# Shaping a helical minibinder against GreA

The target is the transcription elongation factor GreA from the Parcubacteria group.

Target sequence: MVSQPGPQYLSKEKYQQLQEELNKLVTITIPLIAKRIDDAKQMGDLSENAEYQTAREEMAWAQSRIKEIGYILQQAQIIEDGGLTHDVVQIGSKIIVETNGKKKEYTIVGAQEADPLTGKISNESPLGVAFLGKKGGDRIHVQVPAGNLEYTIVGIE

Starting binder, 66 residues in three helices: SSEELKELKDLYQEIIKLIDKLDDGGDAKELIKAIKKFRDANDKLAKKGGEDPNDVFNKILELARQ

Folding the sequences together gives this model.
Amino acid sequence: MVSQPGPQYLSKEKYQQLQEELNKLVTITIPLIAKRIDDAKQMGDLSENAEYQTAREEMAWAQSRIKEIGYILQQAQIIEDGGLTHDVVQIGSKIIVETNGKKKEYTIVGAQEADPLTGKISNESPLGVAFLGKKGGDRIHVQVPAGNLEYTIVGIE
Amino acid sequence: SSEELKELKDLYQEIIKLIDKLDDGGDAKELIKAIKKFRDANDKLAKKGGEDPNDVFNKILELARQ
Repeated sequence: MVSQPGPQYLSKEKYQQLQEELNKLVTITIPLIAKRIDDAKQMGDLSENAEYQTAREEMAWAQSRIKEIGYILQQAQIIEDGGLTHDVVQIGSKIIVETNGKKKEYTIVGAQEADPLTGKISNESPLGVAFLGKKGGDRIHVQVPAGNLEYTIVGIE
Repeated sequence: SSEELKELKDLYQEIIKLIDKLDDGGDAKELIKAIKKFRDANDKLAKKGGEDPNDVFNKILELARQ
């Protein structure tokens, strides 16, 4: 499935982490790599191409990461507790569901913060999409690679 | 001030252009110099306003995204 470009939902903490990474890339990492490129060029002997090639590869990575972070931050919408309601599942909601007689806790997050092992499911995943907009008491059927799953929303915290 | 932030935003955008031009034979020394100028100006503005340099940089990033 190809997801459409759209808002990047982030916690305030993740947003700040990305800003800090971008700052470090531009003000520290890039100048260090640029100096390595310049030093390698001044050697003149083709036998030193490995050092030059390594520095060029690192610069390309840094350039790509800078553009990626810039895009994420440009599309960012920060999820904070103060805007959440308990009436309907929203991005940022913490929900309690029941499946196969067992209760599970999920938090709906943006794709950049998804972590299935801790119950943080992406708003873009099949499960996340299925839960968004639902209310306590709703039954939900989700088609996943492992088969058809049934959940009942017990509550929205 | 707003004018000083706009000047830093413009310098940041110039730095991004210089980074992109390195593949086209751009001058690494010019890039390094521009980044040093940016850091010095950012630190000066932060000190003047009693702010963390990182907070000033974040404001510049927000302006650059508009």

The site is a helical surface where the target's nonpolar Leu22, Val26, Ile30 and Met59 lie among charged residues such as Asp38, Arg56 and Lys67. None of these binders was made or tested; all structures and outcomes are computed. Each trial mutates the incumbent, the best design so far.

## Helix 3 and its neighbours

Trial 1 checks Tyr12His/Glu62Asp/Arg65His in silico, and it looks like a large downgrade. In the incumbent, Tyr12 rests on the target's Val26, Glu62 grazes its Tyr15 and Gln19, and Arg65 hydrogen-bonds to Tyr15 while lying against Leu73 and Gln74. The variant has no reliable pose, and no mutation can be singled out.

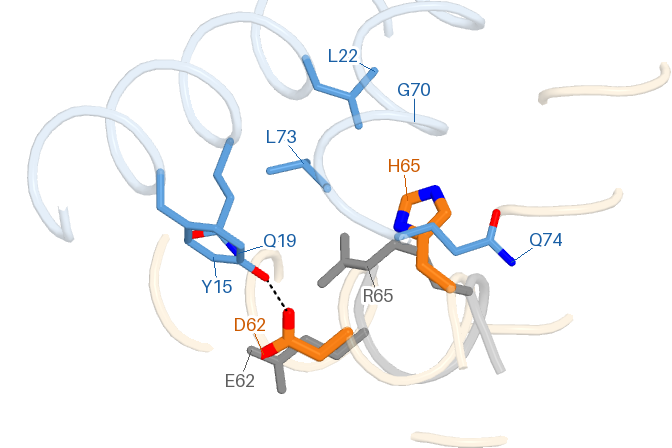
Arg65His and Glu62Asp near Tyr15, Gln19, Leu73 and Gln74, with old side chains gray, new ones orange and target residues blue. Dashes in these pictures mark polar contacts in a single prediction; the text goes by what most predictions agree on, which may be fewer bonds.

In trial 2, the Ala28Met/Ile35Met/Arg65Ser form is predicted to perform far worse than the incumbent. It replaces Ala28, against the target's Ala34, and Ile35, against its Thr27, Ile30 and Pro31, with long flexible chains, and shortens residue 65. No dependable complex emerges to show which matters.

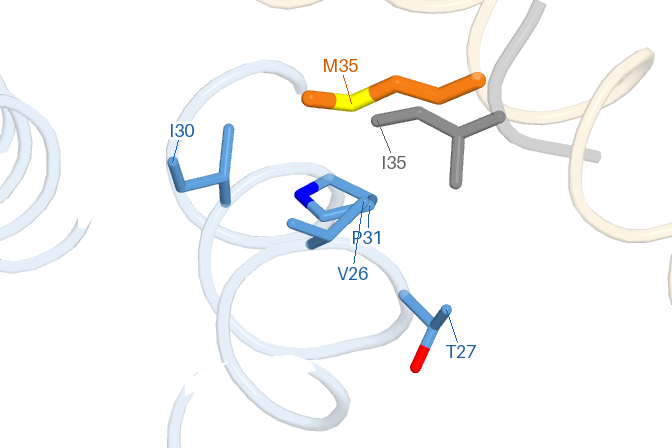
Ile35Met beside the target's Val26, Thr27, Ile30 and Pro31.

Trial 3 makes one change, Phe57Asn, and predicted binding declines steeply. The ring had packed against the target's Asn23, and with a small amide in its place the binder cannot be positioned confidently. Nonpolar bulk probably matters here, for the interface or the binder's own fold.

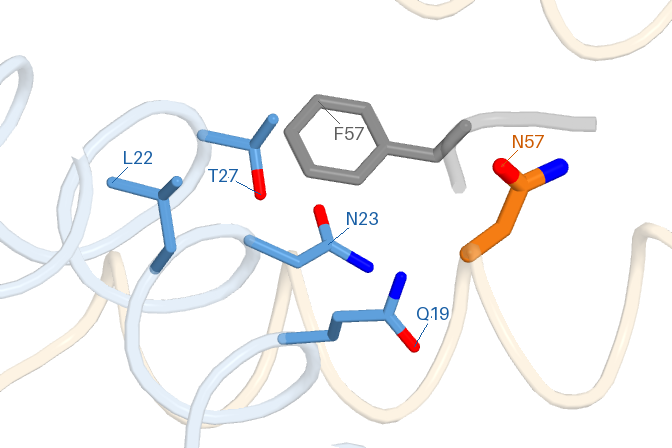
Phe57Asn, laid onto the earlier pose, near the target's Leu22 and Asn23.

Following Phe57Glu/Arg65Tyr in trial 4, predicted binding is greatly reduced, again without a trustworthy pose. Another polar replacement for Phe57 could account for this, so the tyrosine cannot be judged separately.

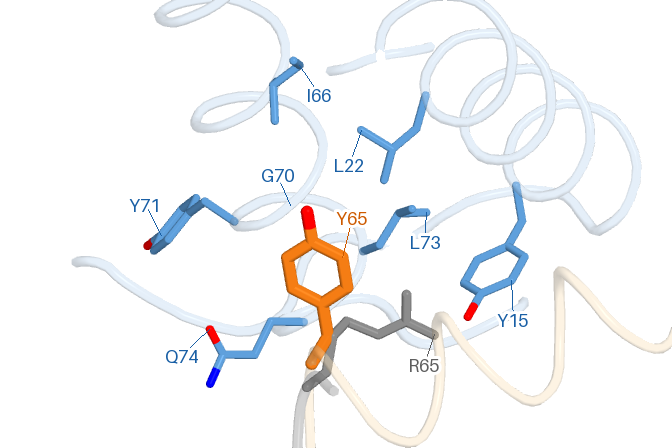
Arg65Tyr, laid onto the earlier pose, near the target's Tyr15, Leu73 and Gln74.

## Helix 2 and the patch around the target's Leu22

Trial 5 checks Ala28Ile in silico, and it looks like a wash. Isoleucine keeps the contact with the target's Ala34 and reaches Ile37, and the binder's Leu61 picks up Gln19, but its Ile32 leaves Lys35. These gains and losses may cancel, and alanine stays.

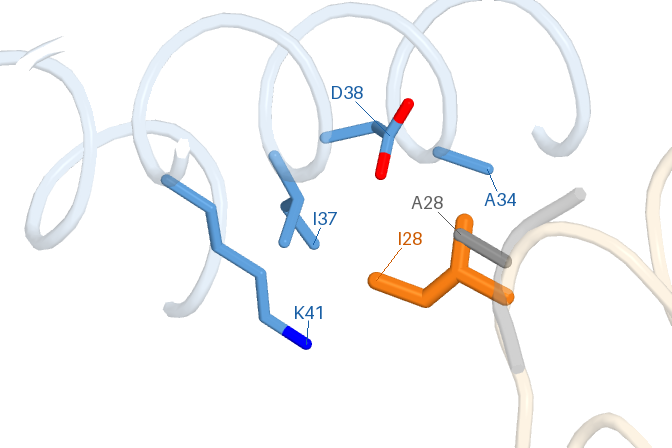
Ala28Ile beside the target's Ala34, Ile37 and Asp38.

In trial 6, the Arg39Lys/Leu61Ile form is predicted to outperform the incumbent. Lysine only brushes the target's Thr27, giving up arginine's backbone hydrogen bond. Isoleucine keeps leucine's contact with the target's Leu22, which the binder's Phe57 now also touches. A better fit around that leucine is plausible, though neither mutation is isolated. Both are carried forward.

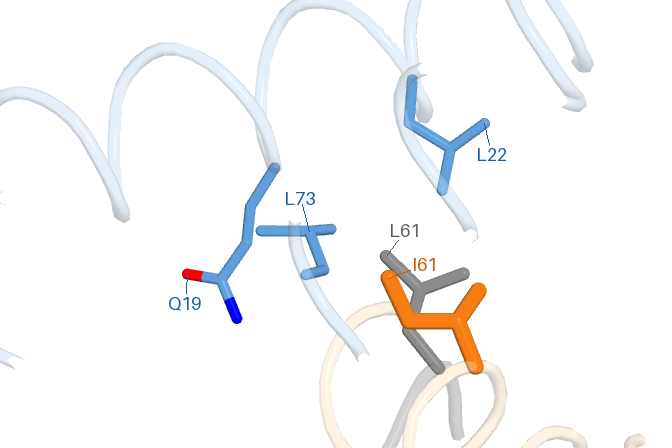
Leu61Ile near the target's Gln19, Leu22 and Leu73.

Trial 7 makes the change Ala28Ser, and the predicted outcome is a decline. Alanine sits against the target's Ala34 and Asp38, whereas serine scarcely meets either. The binder's Lys29 also loses Asp38, and its Ile35 loses Ile30. A hydroxyl seems a poor substitute for nonpolar contact here.

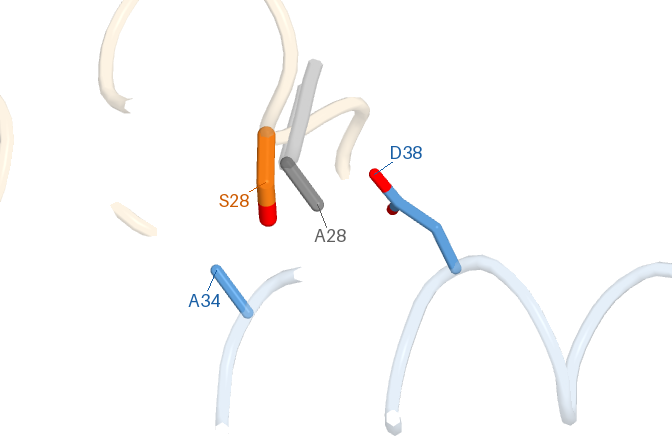
Ala28Ser beside the target's Ala34 and Asp38.

Following Ile35Glu in trial 8, predicted binding is essentially unaltered. Glutamate retains the target's Pro31 but gives up Thr27 and Ile30. Nearby contacts rearrange, with the binder's Leu31 reaching Ala34, which may compensate. Isoleucine stays, although the position evidently tolerates a charge.

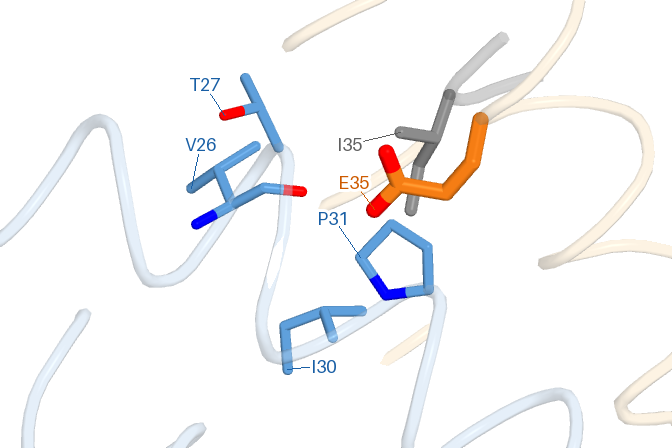
Ile35Glu beside the target's Thr27, Ile30 and Pro31.

## Helix 1 and the edges of the site

Trial 9 checks Ile19Phe in silico, and it looks like a major downgrade. The ring keeps isoleucine's contacts with the target's Ile30 and Gln63 and adds Met59 and Ile66. However, the binder's Leu31 and Ile35 come off Ile30, and its Asp20 loses a salt bridge to Lys67. The larger side chain probably wedges its neighbours away.

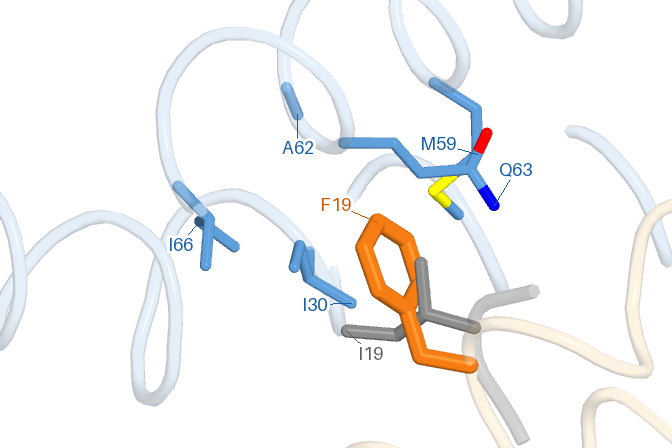
Ile19Phe among the target's Ile30, Met59, Gln63 and Ile66.

In trial 10, the Asp24Lys/Ala28Val form performs far worse than the incumbent in the prediction. Loop residue 24 has no lasting target contact either way. Valine keeps the target's Ala34 but loses Asp38, and the binder's Ile32 leaves Lys35. These shifts hardly explain so large a drop; since isoleucine was tolerated at 28, the charge reversal may contribute.

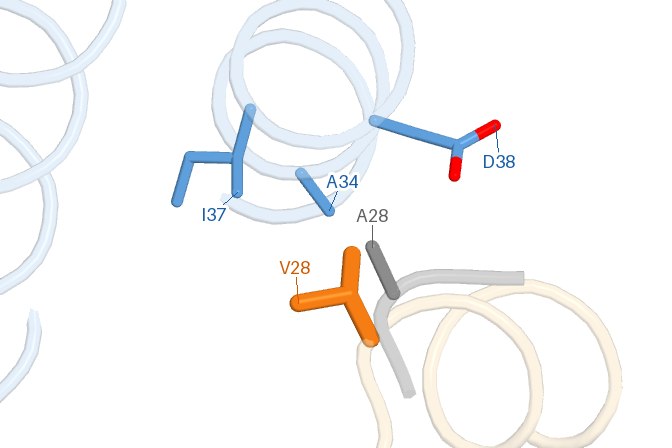
Ala28Val beside the target's Ala34, Ile37 and Asp38.

Trial 11 makes the change Arg65Leu, and predicted binding improves. Arginine's hydrogen bond to the target's Tyr15 disappears, while leucine settles against Gly70 and Leu73 and makes a backbone hydrogen bond with Gln74. Glycine leaves a hollow on a helix, which a compact nonpolar side chain may fill well. Leu65 joins the incumbent.

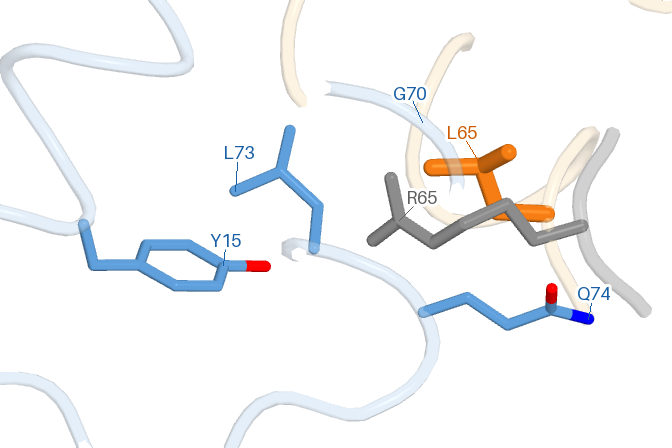
Arg65Leu near the target's Tyr15, Gly70, Leu73 and Gln74.

Following Lys29Arg/Lys36Glu/Lys47Glu in trial 12, predicted binding is about the same. Arginine adds a salt bridge to lysine's packing on the target's Asp38, while residues 36 and 47 stay clear of the target. Exposed ion pairs compete with water and often yield little. The incumbent stands.

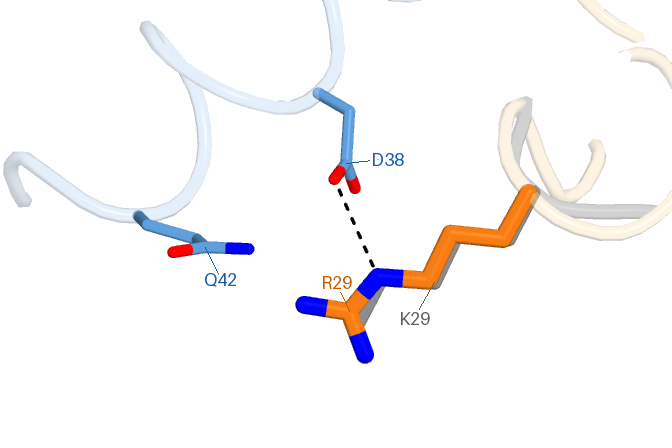
Lys29Arg near the target's Asp38 and Gln42.

## Around the target's Ile30, Ile37 and Met59

Trial 13 checks Leu22Arg/Ile35Val/Phe38Trp in silico, and it looks like a severe downgrade. The binder's residue 22 leaves the target's Met59 to pair with Asp38, valine trades Ile30 for Thr27, and tryptophan presses on Thr27. Salt bridges to the target's Lys67 and Arg56 vanish, and the binder's Asp27 nears the like-charged Asp38. Losing nonpolar cover on Met59 may contribute, but the mutations are confounded.

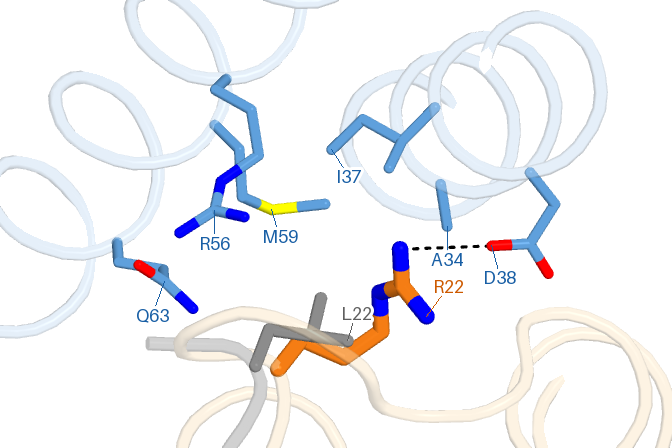
Leu22Arg near the target's Ala34, Asp38, Met59 and Gln63.

In trial 14, the Ile35Val/Phe57Leu form is predicted to perform on a par with the incumbent, which stays. Valine again trades the target's Ile30 for Thr27, and leucine keeps the ring's contacts with the target's Leu22 and Asn23. The pose shifts, breaking the bridge to Lys67 without net cost. Position 57 apparently needs nonpolar character more than aromaticity.

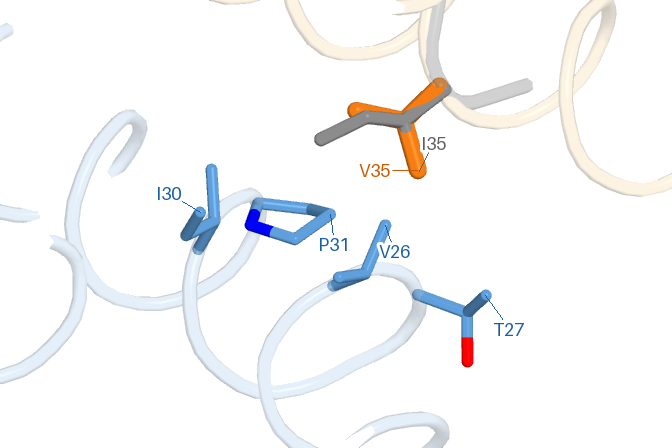
Ile35Val beside the target's Thr27, Ile30 and Pro31.

Trial 15 makes the change Leu22Met/Ala28Pro/Asp43Ala, and the predicted outcome is an improvement. Methionine keeps the target's Met59 and a backbone hydrogen bond with Arg56, and extends to Ile37. Proline, well suited to the start of a helix, spreads from Ala34 onto Ile37 and Asp38. Residue 43 remains off the interface. The binder's Lys39 now hydrogen-bonds to the Thr27 backbone, while its Asp23 loses the bridge to Arg56. Covering Ile37 may help, though credit cannot be divided. All three are carried forward.

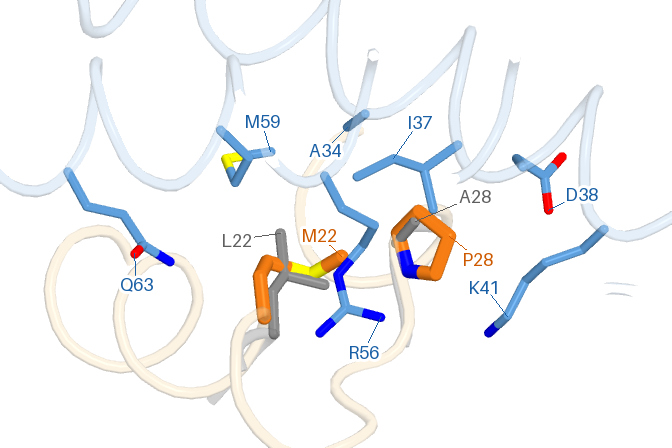
Leu22Met and Ala28Pro near the target's Ala34, Ile37, Asp38 and Met59.

## The polar rim and the adjoining packing

Following Glu62Tyr in trial 16, predicted binding is little changed. Glutamate only skims the target's Tyr15 and Gln19, and tyrosine finds no stable partner, while the binder's Leu65 slips off Leu73. Position 62 seems peripheral, and glutamate stays.

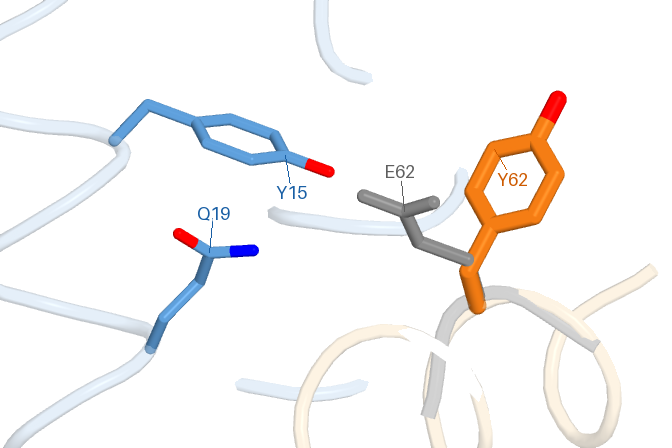
Glu62Tyr near the target's Tyr15 and Gln19.

Trial 17 checks Asp23Asn/Lys29Arg/Gln66Asn in silico, and it looks like a draw. Asn23 preserves the binder's hydrogen bond to the target's Gln63, suggesting that no charge is needed. Arginine again bridges to Asp38, Asn66 grazes Gln74, and the binder's Met22 loses its bond with Arg56. None is kept.

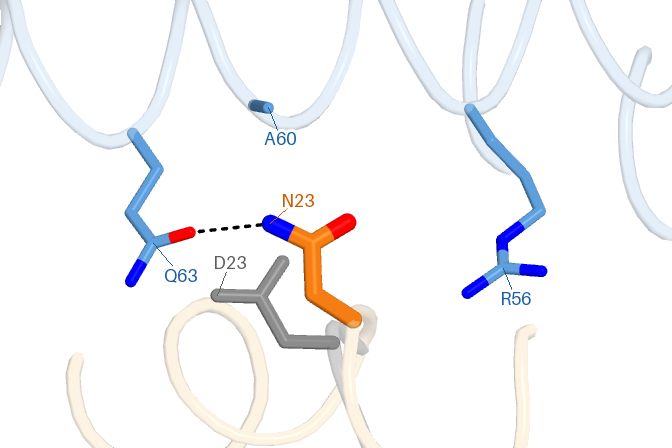
Asp23Asn near the target's Arg56 and Gln63.

In trial 18, the Phe38Tyr/Ile61Gly form is predicted to perform worse than the incumbent. Tyrosine makes fuller contact with the target's Thr27, but glycine abandons the target's Leu22. Lost packing and glycine's tendency to weaken helices are likely causes, although the tyrosine may share responsibility.

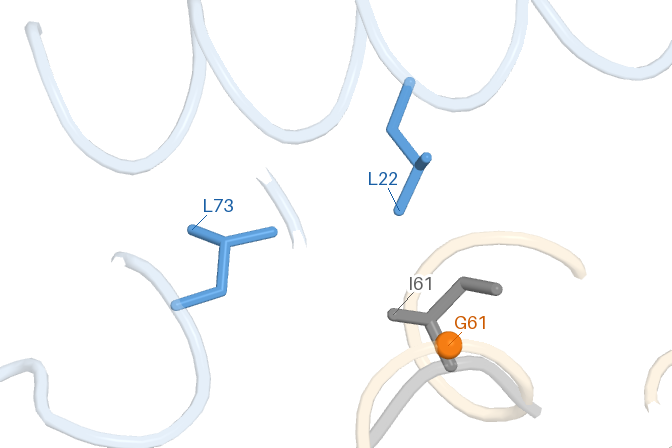
Ile61Gly near the target's Leu22 and Leu73.

Trial 19 makes the change Leu31Tyr/Glu62Asp, and predicted binding declines. Tyrosine keeps the target's Ile30, adds Pro31 and hydrogen-bonds to the Val26 backbone, while aspartate bonds to Tyr15 and Gln19. Yet the binder's Met22, Ile35 and Phe57 leave the target's Ile37, Ile30 and Leu22, respectively. The new hydrogen bonds apparently fail to repay that packing.

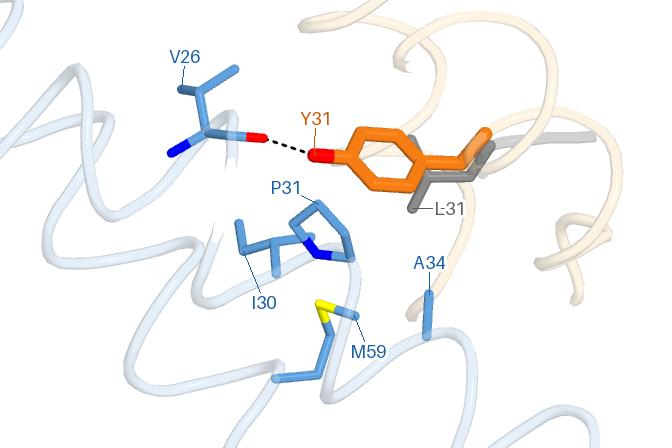
Leu31Tyr near the target's Val26, Ile30 and Pro31.

## What the target wants

The best design comes from trial 15 and is predicted to bind far better than the start, with a confidently modelled interface. It carries Leu22Met/Ala28Pro/Arg39Lys/Asp43Ala/Leu61Ile/Arg65Leu.

Final sequence: SSEELKELKDLYQEIIKLIDKMDDGGDPKELIKAIKKFKDANAKLAKKGGEDPNDVFNKIIELALQ

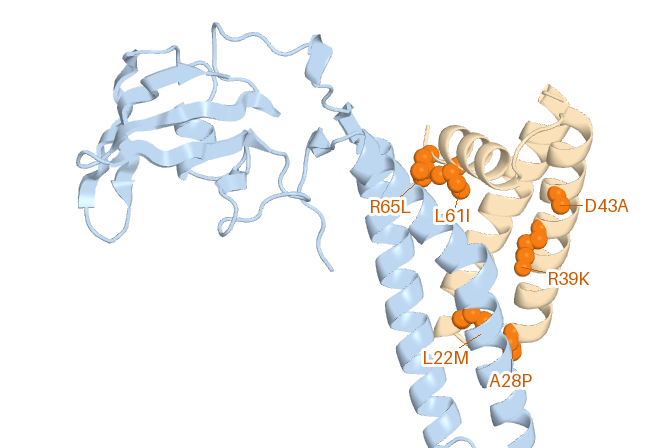
The final complex, with the target pale blue, the binder pale orange and side chains that differ from the start as orange spheres.

The predictions favor well-fitted nonpolar side chains along the target's helices. The binder's Ile19 and Leu31 cover the target's Ile30, and Met22 and Pro28 cover its Ile37, with the methionine also on Met59. Position 57 needs a hydrophobic residue such as phenylalanine or leucine, working with Ile61 against the target's Leu22. Leucine at 65 suits the target's Gly70 and Leu73.

Binder positions 35 and 62 are more forgiving, and an added salt bridge to the target's Asp38 brings no evident gain. The predictions argue against phenylalanine at 19, serine at 28 and polar residues at 57 and, less certainly, against arginine at 22, tyrosine at 31 and glycine at 61. Above all, they discourage adding bulk or polar contacts at the expense of neighbouring packing.